# A nanobody against a fish cystatin domain

A tyrosine sits on a loop just past one of the target's strands, offering a binder both an aromatic ring and a hydroxyl group. The target is a cystatin domain-containing protein from the Leuciscidae, the minnow family, and the binder is a nanobody. All structures and outcomes here are computed, with no measured affinities behind them.

Target sequence: MTTEKQMPGGWSTEKPVTDEVENMCIKVANQAGVHFDVFIPKTYRHQTVAGRNFLVKVKVAEDDKYLHAMIFQAPSEGGKLTVKGVQYPKSNKDPLVPF

Starting nanobody: QVQLVESGGGLVQAGDSLRLSCAASGRTSSLYSMGWFRQALGKEREFVAVISGSGGRTYYTDSVKGRFTISRDNAKNTVYLQMNSLKPEDTAVYYCARDIPLIINDDDYIYAVAYWGQGTQVTVSS

Predicted starting complex, target first:
Amino acid sequence: MTTEKQMPGGWSTEKPVTDEVENMCIKVANQAGVHFDVFIPKTYRHQTVAGRNFLVKVKVAEDDKYLHAMIFQAPSEGGKLTVKGVQYPKSNKDPLVPF
Amino acid sequence: QVQLVESGGGLVQAGDSLRLSCAASGRTSSLYSMGWFRQALGKEREFVAVISGSGGRTYYTDSVKGRFTISRDNAKNTVYLQMNSLKPEDTAVYYCARDIPLIINDDDYIYAVAYWGQGTQVTVSS
Repeated sequence: MTTEKQMPGGWSTEKPVTDEVENMCIKVANQAGVHFDVFIPKTYRHQTVAGRNFLVKVKVAEDDKYLHAMIFQAPSEGGKLTVKGVQYPKSNKDPLVPF
Repeated sequence: QVQLVESGGGLVQAGDSLRLSCAASGRTSSLYSMGWFRQALGKEREFVAVISGSGGRTYYTDSVKGRFTISRDNAKNTVYLQMNSLKPEDTAVYYCARDIPLIINDDDYIYAVAYWGQGTQVTVSS
């Protein structure tokens, strides 16, 4: 009775990227343009909708420069990934807030 | 703040070449992407080309691939757009841009631009 469940529309807490999320970011980076020479996913939050939303904090430079990316994974078609938006520039201390 | 100054625009004939330059003011410890957008009269501003901070990666809109080349000189904080085989449909105001997160989905682009230049006119007559 103490097990917490994530309600639809709720966002998880921020946590380190998993292998799954990192692979997802690699697929997105292969689609991504030429903007960044450094692209290292660090942490994420997720939300269950029809599919899944991922809000990912990505290190994109050697200094304190980060990208917050909103990625949608479709419920079908092999979980197709679509970038819905980005916020940039961000710092490491900027909170990872849904947008 | 950051200022971007374009130069090199002008009136040319179809088939001609033109080279645009954009100098960014100030020194920075970080490399930023730079790029070019254009806006034809009565149209929305559109992406043309982007180059990564190191210069190692480039990306072009389809209509200019093989004709336009973006390059940069980081010692001068300057980005260039070499435009070859110009067509009347290339007529537009060309804007330099700096710090451009560009994300490519299957069917579209998502981007932001931190800094815009004032633009330089390119006119290609038939």

Residues are numbered sequentially along each chain, not by an antibody scheme. Each variant edits the nanobody and is compared with the running best, which at first is the starting design.

## The edges of the site

The binder's Val50, in CDR2, rests on the target's Val34, and its Asp99, in CDR3, lies against the target's Tyr88 and hydrogen-bonds to it. Should you prioritize valine 50 to leucine with aspartate 99 to serine? No, predicted binding falls. The variant cannot be placed reliably on the target. Serine may be too short to reach Tyr88, or leucine too bulky beside Val34.

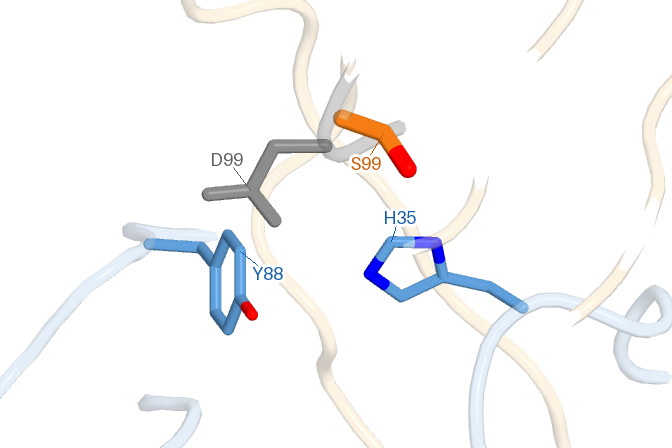
Aspartate 99 to serine, laid onto the earlier pose near the target's His35 and Tyr88, with the old side chain gray, the new one orange and target residues blue. Dashes in these pictures mark polar contacts in a single prediction; the text follows the consensus of the predictions, so the two can differ.

The binder's Asn105 touches the target's Thr82 and hydrogen-bonds to the backbone of Val83. Briefly: asparagine 105 to isoleucine and binding? The edit is predicted to impair it. No dependable pose emerges, plausibly because an isoleucine side chain cannot hydrogen-bond to the strand.

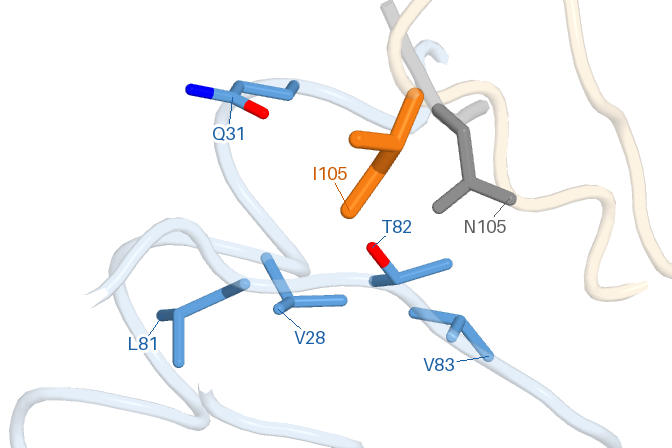
Asparagine 105 to isoleucine, with the target's Gln31, Thr82 and Val83.

The binder's Ser54 has no lasting contact, and its Leu102 only grazes the target's Ala32 and Gly33. Is predicted binding lower or higher after serine 54 to threonine with leucine 102 to tyrosine? Lower. The pose becomes uncertain, and such faint original contacts do not explain why.

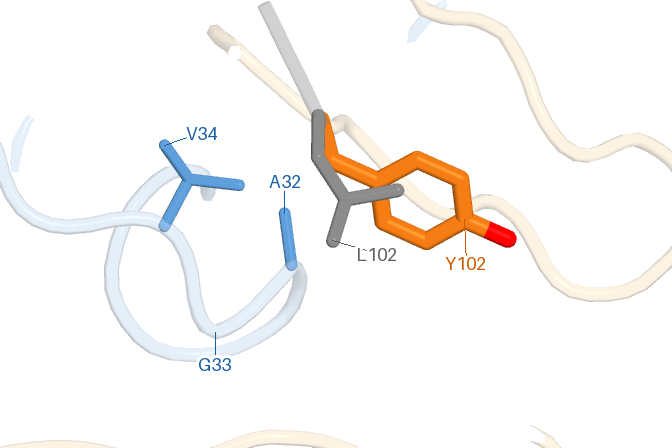
Leucine 102 to tyrosine, with the target's Ala32, Gly33 and Val34.

Should you prioritize leucine 102 to arginine, alone, at that same light contact? No, expected binding drops. Again the complex is poorly defined. This spot may prefer a moderate nonpolar side chain to a long charged one.

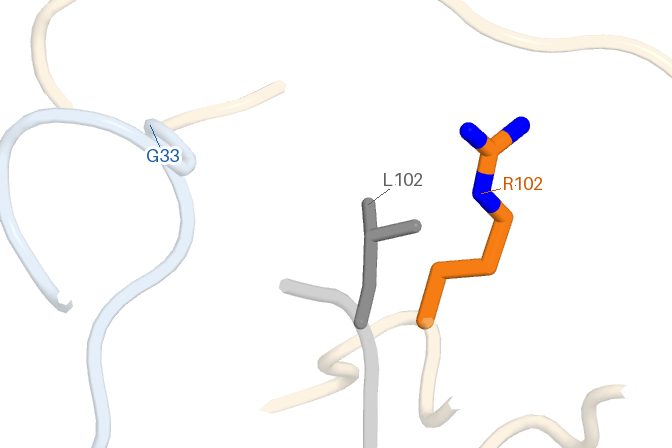
Leucine 102 to arginine, with the target's Gly33.

The binder's Tyr32, in CDR1, brushes the target's Lys65, while Asp99 holds Tyr88. Briefly: tyrosine 32 to histidine with aspartate 99 to methionine, and binding? The pair impairs it in the model. No trustworthy placement is found. Losing the carboxylate beside Tyr88 is a possible cause, though either edit could be responsible.

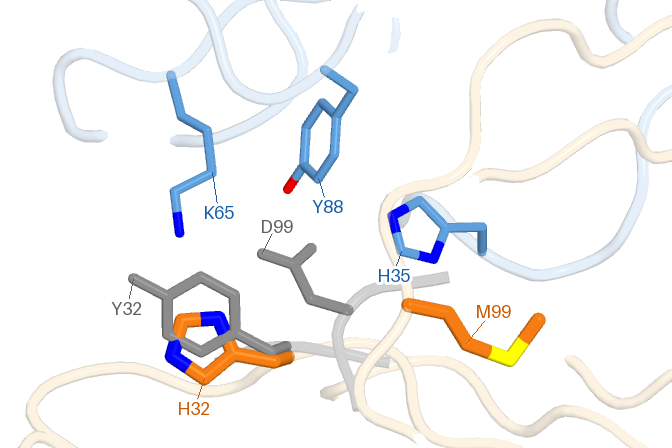
Tyrosine 32 to histidine and aspartate 99 to methionine, laid onto the earlier pose near the target's His35, Lys65 and Tyr88.

Besides the bond from Asp99 to Tyr88, the binder has a salt bridge from Asp106 to the target's Lys80. Is modelled binding lower or higher after aspartate 99 to glutamate with aspartate 106 to glutamate? Lower. The pose is in doubt although both charges remain, so extra length at one or both positions may be the trouble.

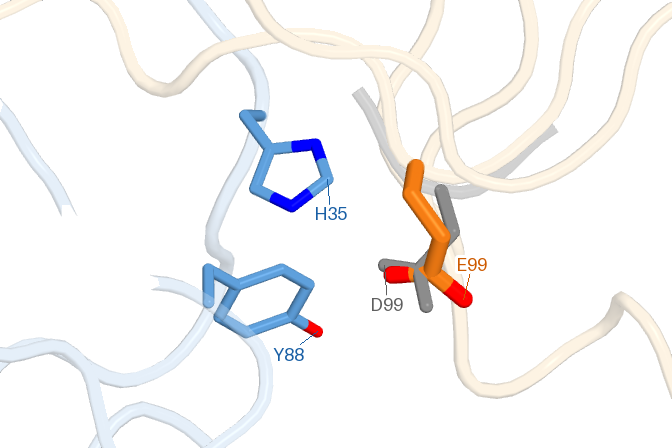
Aspartate 99 to glutamate, laid onto the earlier pose near the target's His35 and Tyr88.

## The patch around the target's Phe36

The binder's Pro101 sits against the target's Phe36 and Tyr88. Should you prioritize proline 101 to isoleucine? Yes, predicted binding rises greatly, and this variant becomes the running best. Isoleucine keeps both partners and also reaches the target's Leu67. Elsewhere, the binder's Tyr59 meets Gly33, Ile103 meets Phe36, and Ile104 forms a backbone-to-backbone hydrogen bond with Gln31. The branched side chain probably fills this greasy patch better, and removing proline's ring may let the loop settle.

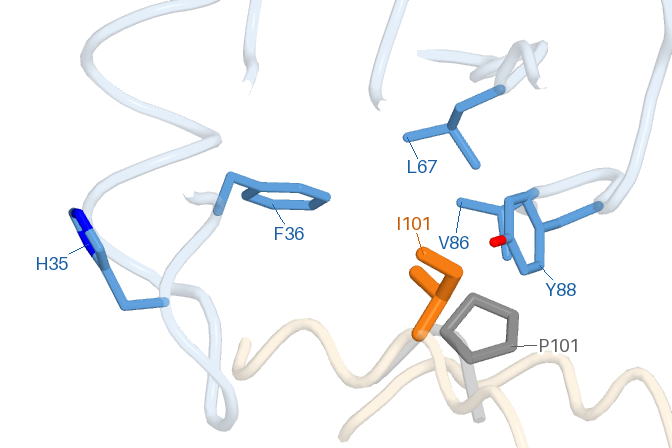
Proline 101 to isoleucine, with the target's Phe36, Leu67, Val86 and Tyr88.

The binder's Asp99 now pairs with the target's Lys65 as well as Tyr88, and Ile103 lies among Val28, Ala32, Phe36 and Val83. Briefly: aspartate 99 to glutamate with isoleucine 103 to phenylalanine, and binding? The pair is predicted to improve it, and both edits are carried forward. Glutamate keeps aspartate's contacts, while phenylalanine keeps isoleucine's and adds the target's Val86. The binder's Ile101 also reaches Val86, and Ala114 reaches Tyr88, although Ile104 loses a hydrogen bond to Gln31 and Asp106 no longer packs against Lys80. A better-filled pocket is a reasonable explanation, but neither edit can be credited alone.

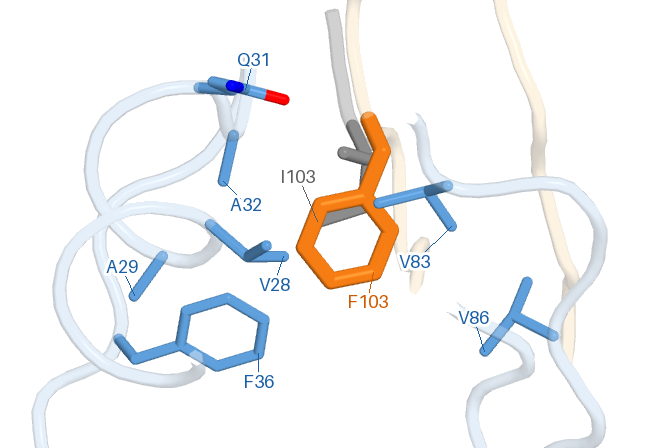
Isoleucine 103 to phenylalanine, with the target's Val28, Ala32, Phe36, Val83 and Val86.

## From the target's helix and Val34 loop to Tyr88

The binder's Ile100 makes only glancing contact with the target's Val34. Is predicted binding lower or higher after isoleucine 100 to tyrosine? Much lower. Tyrosine does settle on Val34, but the pose shifts, the binder's Val50 loses Val34, and Glu99 stops packing against Tyr88. The ring seems to win its contact at its neighbors' expense.

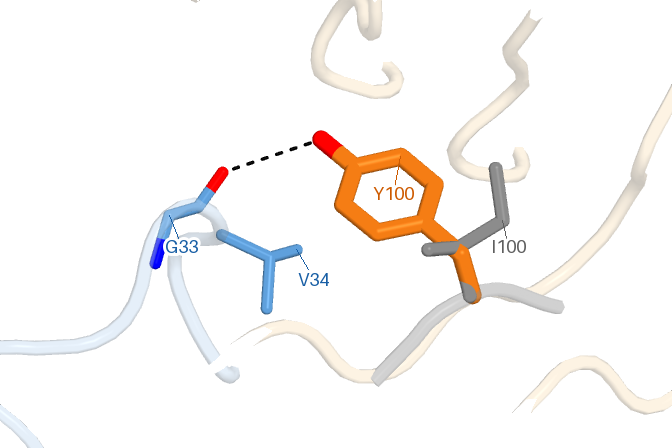
Isoleucine 100 to tyrosine, with the target's Gly33 and Val34.

Should you prioritize isoleucine 100 to phenylalanine, at the same spot beside Val34? No, computed binding falls sharply. This ring finds no steady partner, and the binder's Ile101 loses the target's Val86. Since both aromatics fare poorly, bulk is a likelier problem than the hydroxyl.

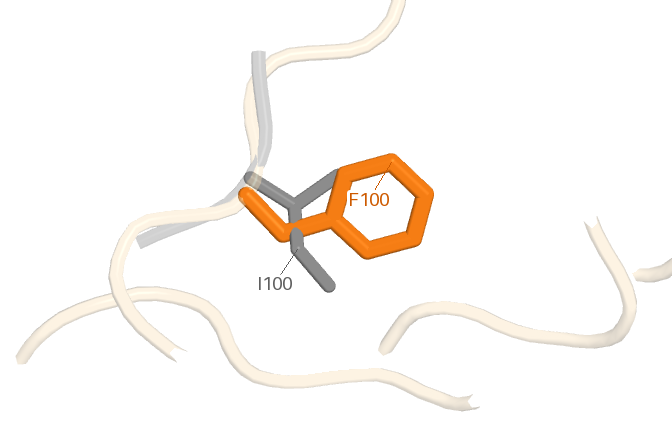
Isoleucine 100 to phenylalanine, with no target residue close enough to be drawn.

The binder's Ile101 touches the target's Phe36, Leu67, Val86 and Tyr88, while Leu102 rests on Gly33 and bonds to it backbone to backbone. Briefly: isoleucine 101 to leucine with leucine 102 to alanine, and binding? The pair impairs it severely in the prediction. The variant has no convincing pose. Leucine's different branching may fit the patch badly, or alanine may give the loop too little support.

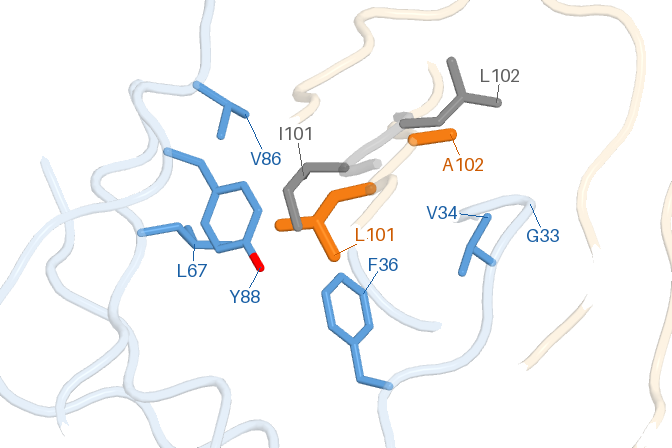
Isoleucine 101 to leucine and leucine 102 to alanine, with the target's Gly33, Phe36, Leu67, Val86 and Tyr88.

The binder's Phe103 occupies the pocket formed by the target's Val28, Ala32, Phe36, Val83 and Val86. Is expected binding lower or higher after phenylalanine 103 to tyrosine? Far lower. Tyrosine touches Gln31 and hydrogen-bonds to it, but keeps only Val83 of the old partners. The binder's Ile104 loses its backbone bond with Gln31, and Val50 loses Val34. The nonpolar pocket probably accommodates a hydroxyl poorly.

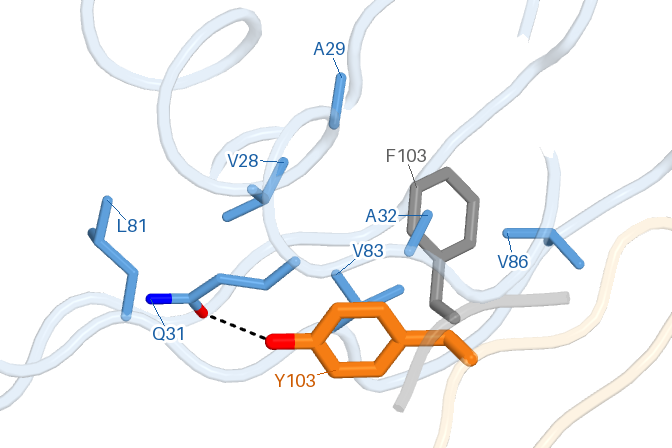
Phenylalanine 103 to tyrosine, with the target's Val28, Gln31, Ala32, Val83 and Val86.

The binder's Ile101 spans the target's Phe36, Leu67, Val86 and Tyr88. Should you prioritize isoleucine 101 to valine? There is no particular reason to: predicted binding is about the same, and isoleucine stays. Valine keeps the same partners in a shifted pose. The binder's Tyr32 and Gly53 gain hydrogen bonds to the target's Asp63 and Asp37, Val50 trades Val34 for His35, and Leu102 loses its hold on Gly33. These gains and losses may roughly cancel.

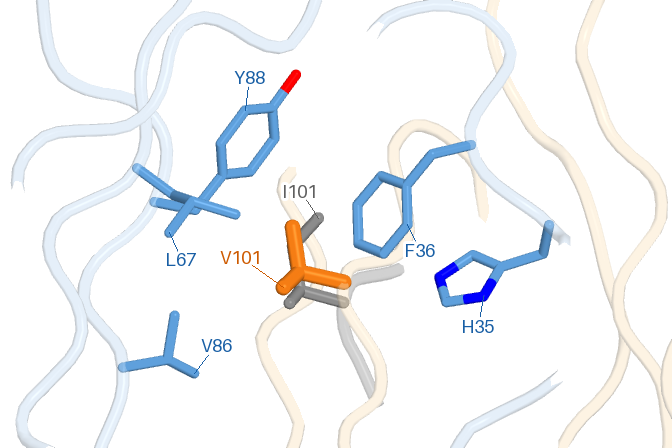
Isoleucine 101 to valine, with the target's Phe36, Leu67, Val86 and Tyr88.

The binder's Ser33 just skims the target's Val34. Briefly: serine 33 to valine and binding? Essentially no effect is predicted, and serine stays. The new valine packs against Val34 while the binder's Val50 lets go of it, so one contact apparently replaces another.

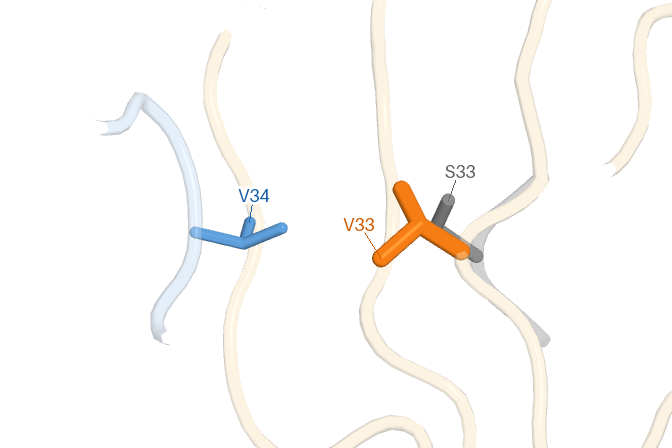
Serine 33 to valine, with the target's Val34.

The binder's Glu99 forms a salt bridge with the target's Lys65, and both touches and hydrogen-bonds to Tyr88. Is modelled binding lower or higher after glutamate 99 to tyrosine? Much lower. The ring still touches Tyr88, but both polar links vanish, and the binder's Ala114 loses Tyr88 and Pro89. Packing alone seems a poor substitute for an acid here.

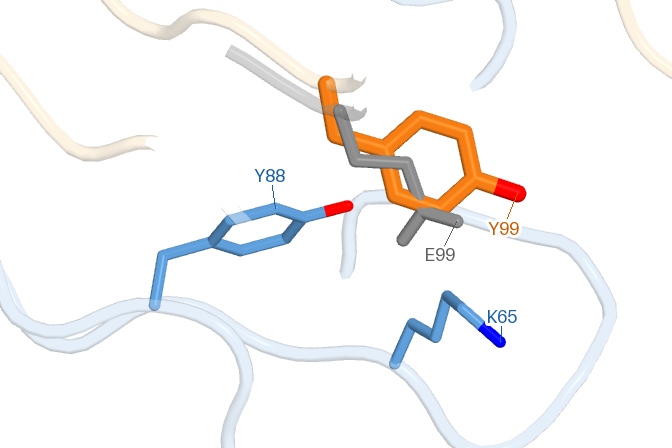
Glutamate 99 to tyrosine, with the target's Lys65 and Tyr88.

## The target's Val83 strand and the patch beside it

The binder's Ile110 lies along the target's Val83, Lys84, Gly85 and Val86. Should you prioritize isoleucine 110 to valine? Yes, predicted binding rises, and this is the new running best. Valine touches only Val83 and Gly85, but the binder's Phe103 now reaches Leu67 and Ala112 reaches Val86. The smaller side chain may let the rest of the loop sit closer.

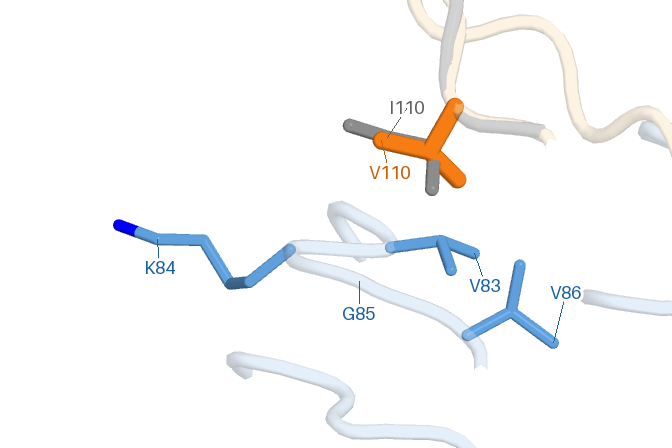
Isoleucine 110 to valine, with the target's Val83, Lys84, Gly85 and Val86.

The binder's Asn105 still touches the target's Thr82 and bonds to the Val83 backbone, and Val110 covers Val83 and Gly85. Briefly: asparagine 105 to methionine with valine 110 to leucine, and binding? The pair is expected to impair it greatly. Methionine touches Val83 without the hydrogen bond. Leucine adds Lys84, but the binder's Ile101 and Ala112 both lose Val86. The missing bond, the added bulk or both could be responsible.

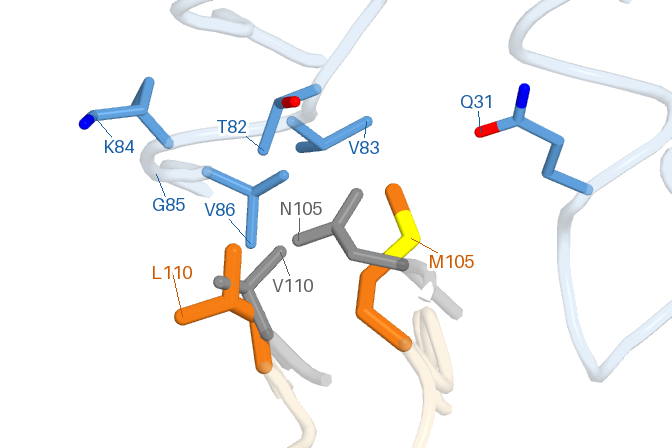
Valine 110 to leucine and asparagine 105 to methionine, with the target's strand from Thr82 to Val86.

The binder's Ile101 sits on the target's Phe36, Leu67, Val86 and Tyr88, and Ala114 touches Tyr88 and Pro89. Is predicted binding lower or higher after isoleucine 101 to proline with alanine 114 to glycine? Far lower. The pose moves, and neither new residue keeps a steady contact. The binder's Val50 and Tyr59 lose Val34 and Gly33, while its Arg98 moves away from the like-charged Lys65. Proline's earlier showing makes it a likely contributor, but glycine may add to the loss.

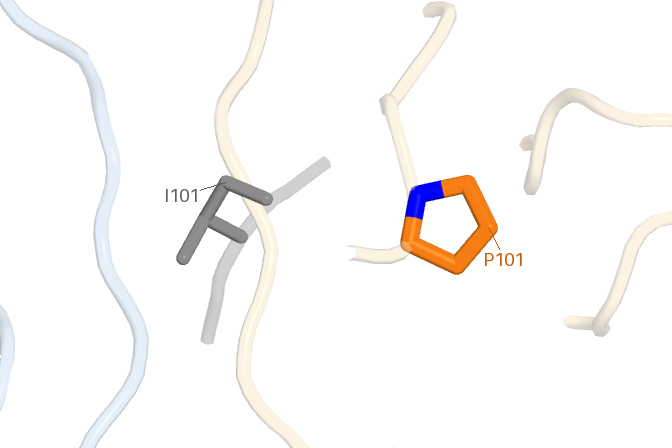
Isoleucine 101 to proline, with the old binder laid onto the new pose and no target residue close enough to be drawn.

With valine at 110, the binder's Phe103 touches the target's Leu67 as well as Val28, Ala32, Phe36, Val83 and Val86. Should you prioritize phenylalanine 103 to tyrosine in this setting? No, computed binding falls steeply. Tyrosine stays in the pocket this time, losing only Leu67. The binder's Val50 again loses Val34, and Arg98 again leaves Lys65. Burying a hydroxyl with no hydrogen-bond partner is the likely cost.

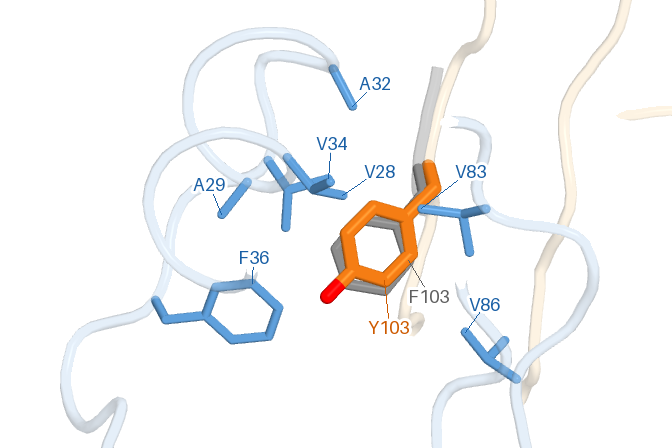
Phenylalanine 103 to tyrosine, with the target's Val28, Ala32, Phe36, Val83 and Val86.

## What this target wants from a binder

The best design overall carries aspartate 99 to glutamate, proline 101 to isoleucine, isoleucine 103 to phenylalanine and isoleucine 110 to valine. It is predicted to bind far better than the start, and its modelled interface is confident.

Final nanobody: QVQLVESGGGLVQAGDSLRLSCAASGRTSSLYSMGWFRQALGKEREFVAVISGSGGRTYYTDSVKGRFTISRDNAKNTVYLQMNSLKPEDTAVYYCAREIILFINDDDYVYAVAYWGQGTQVTVSS

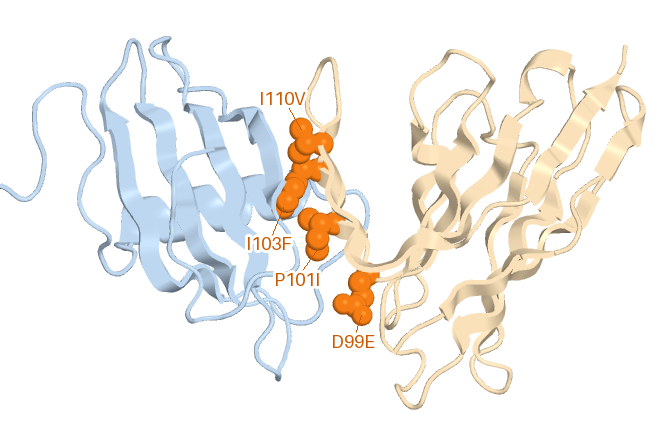
The final complex, with the target pale blue, the binder pale orange and the side chains that differ from the start as orange spheres.

The predictions favor a CDR3 that covers the target's nonpolar patch. Binder position 101 suits isoleucine or valine, against Phe36, Leu67, Val86 and Tyr88. Position 103 suits phenylalanine, in the pocket between the helix and the Val83 strand. At 110, valine does better than isoleucine.

Around this core, the predictions favor an acid at binder position 99 for the target's Lys65 and Tyr88, and asparagine at 105 for the Val83 backbone. The best design also keeps Leu102 against Gly33, a backbone bond from Ile104 to Gln31, and Asp106 paired with Lys80.

They argue against proline at 101, tyrosine at 103, aromatics at 100, arginine at 102, and giving up the polar groups at 99 or 105. A new contact is of little use if it displaces the ones around it.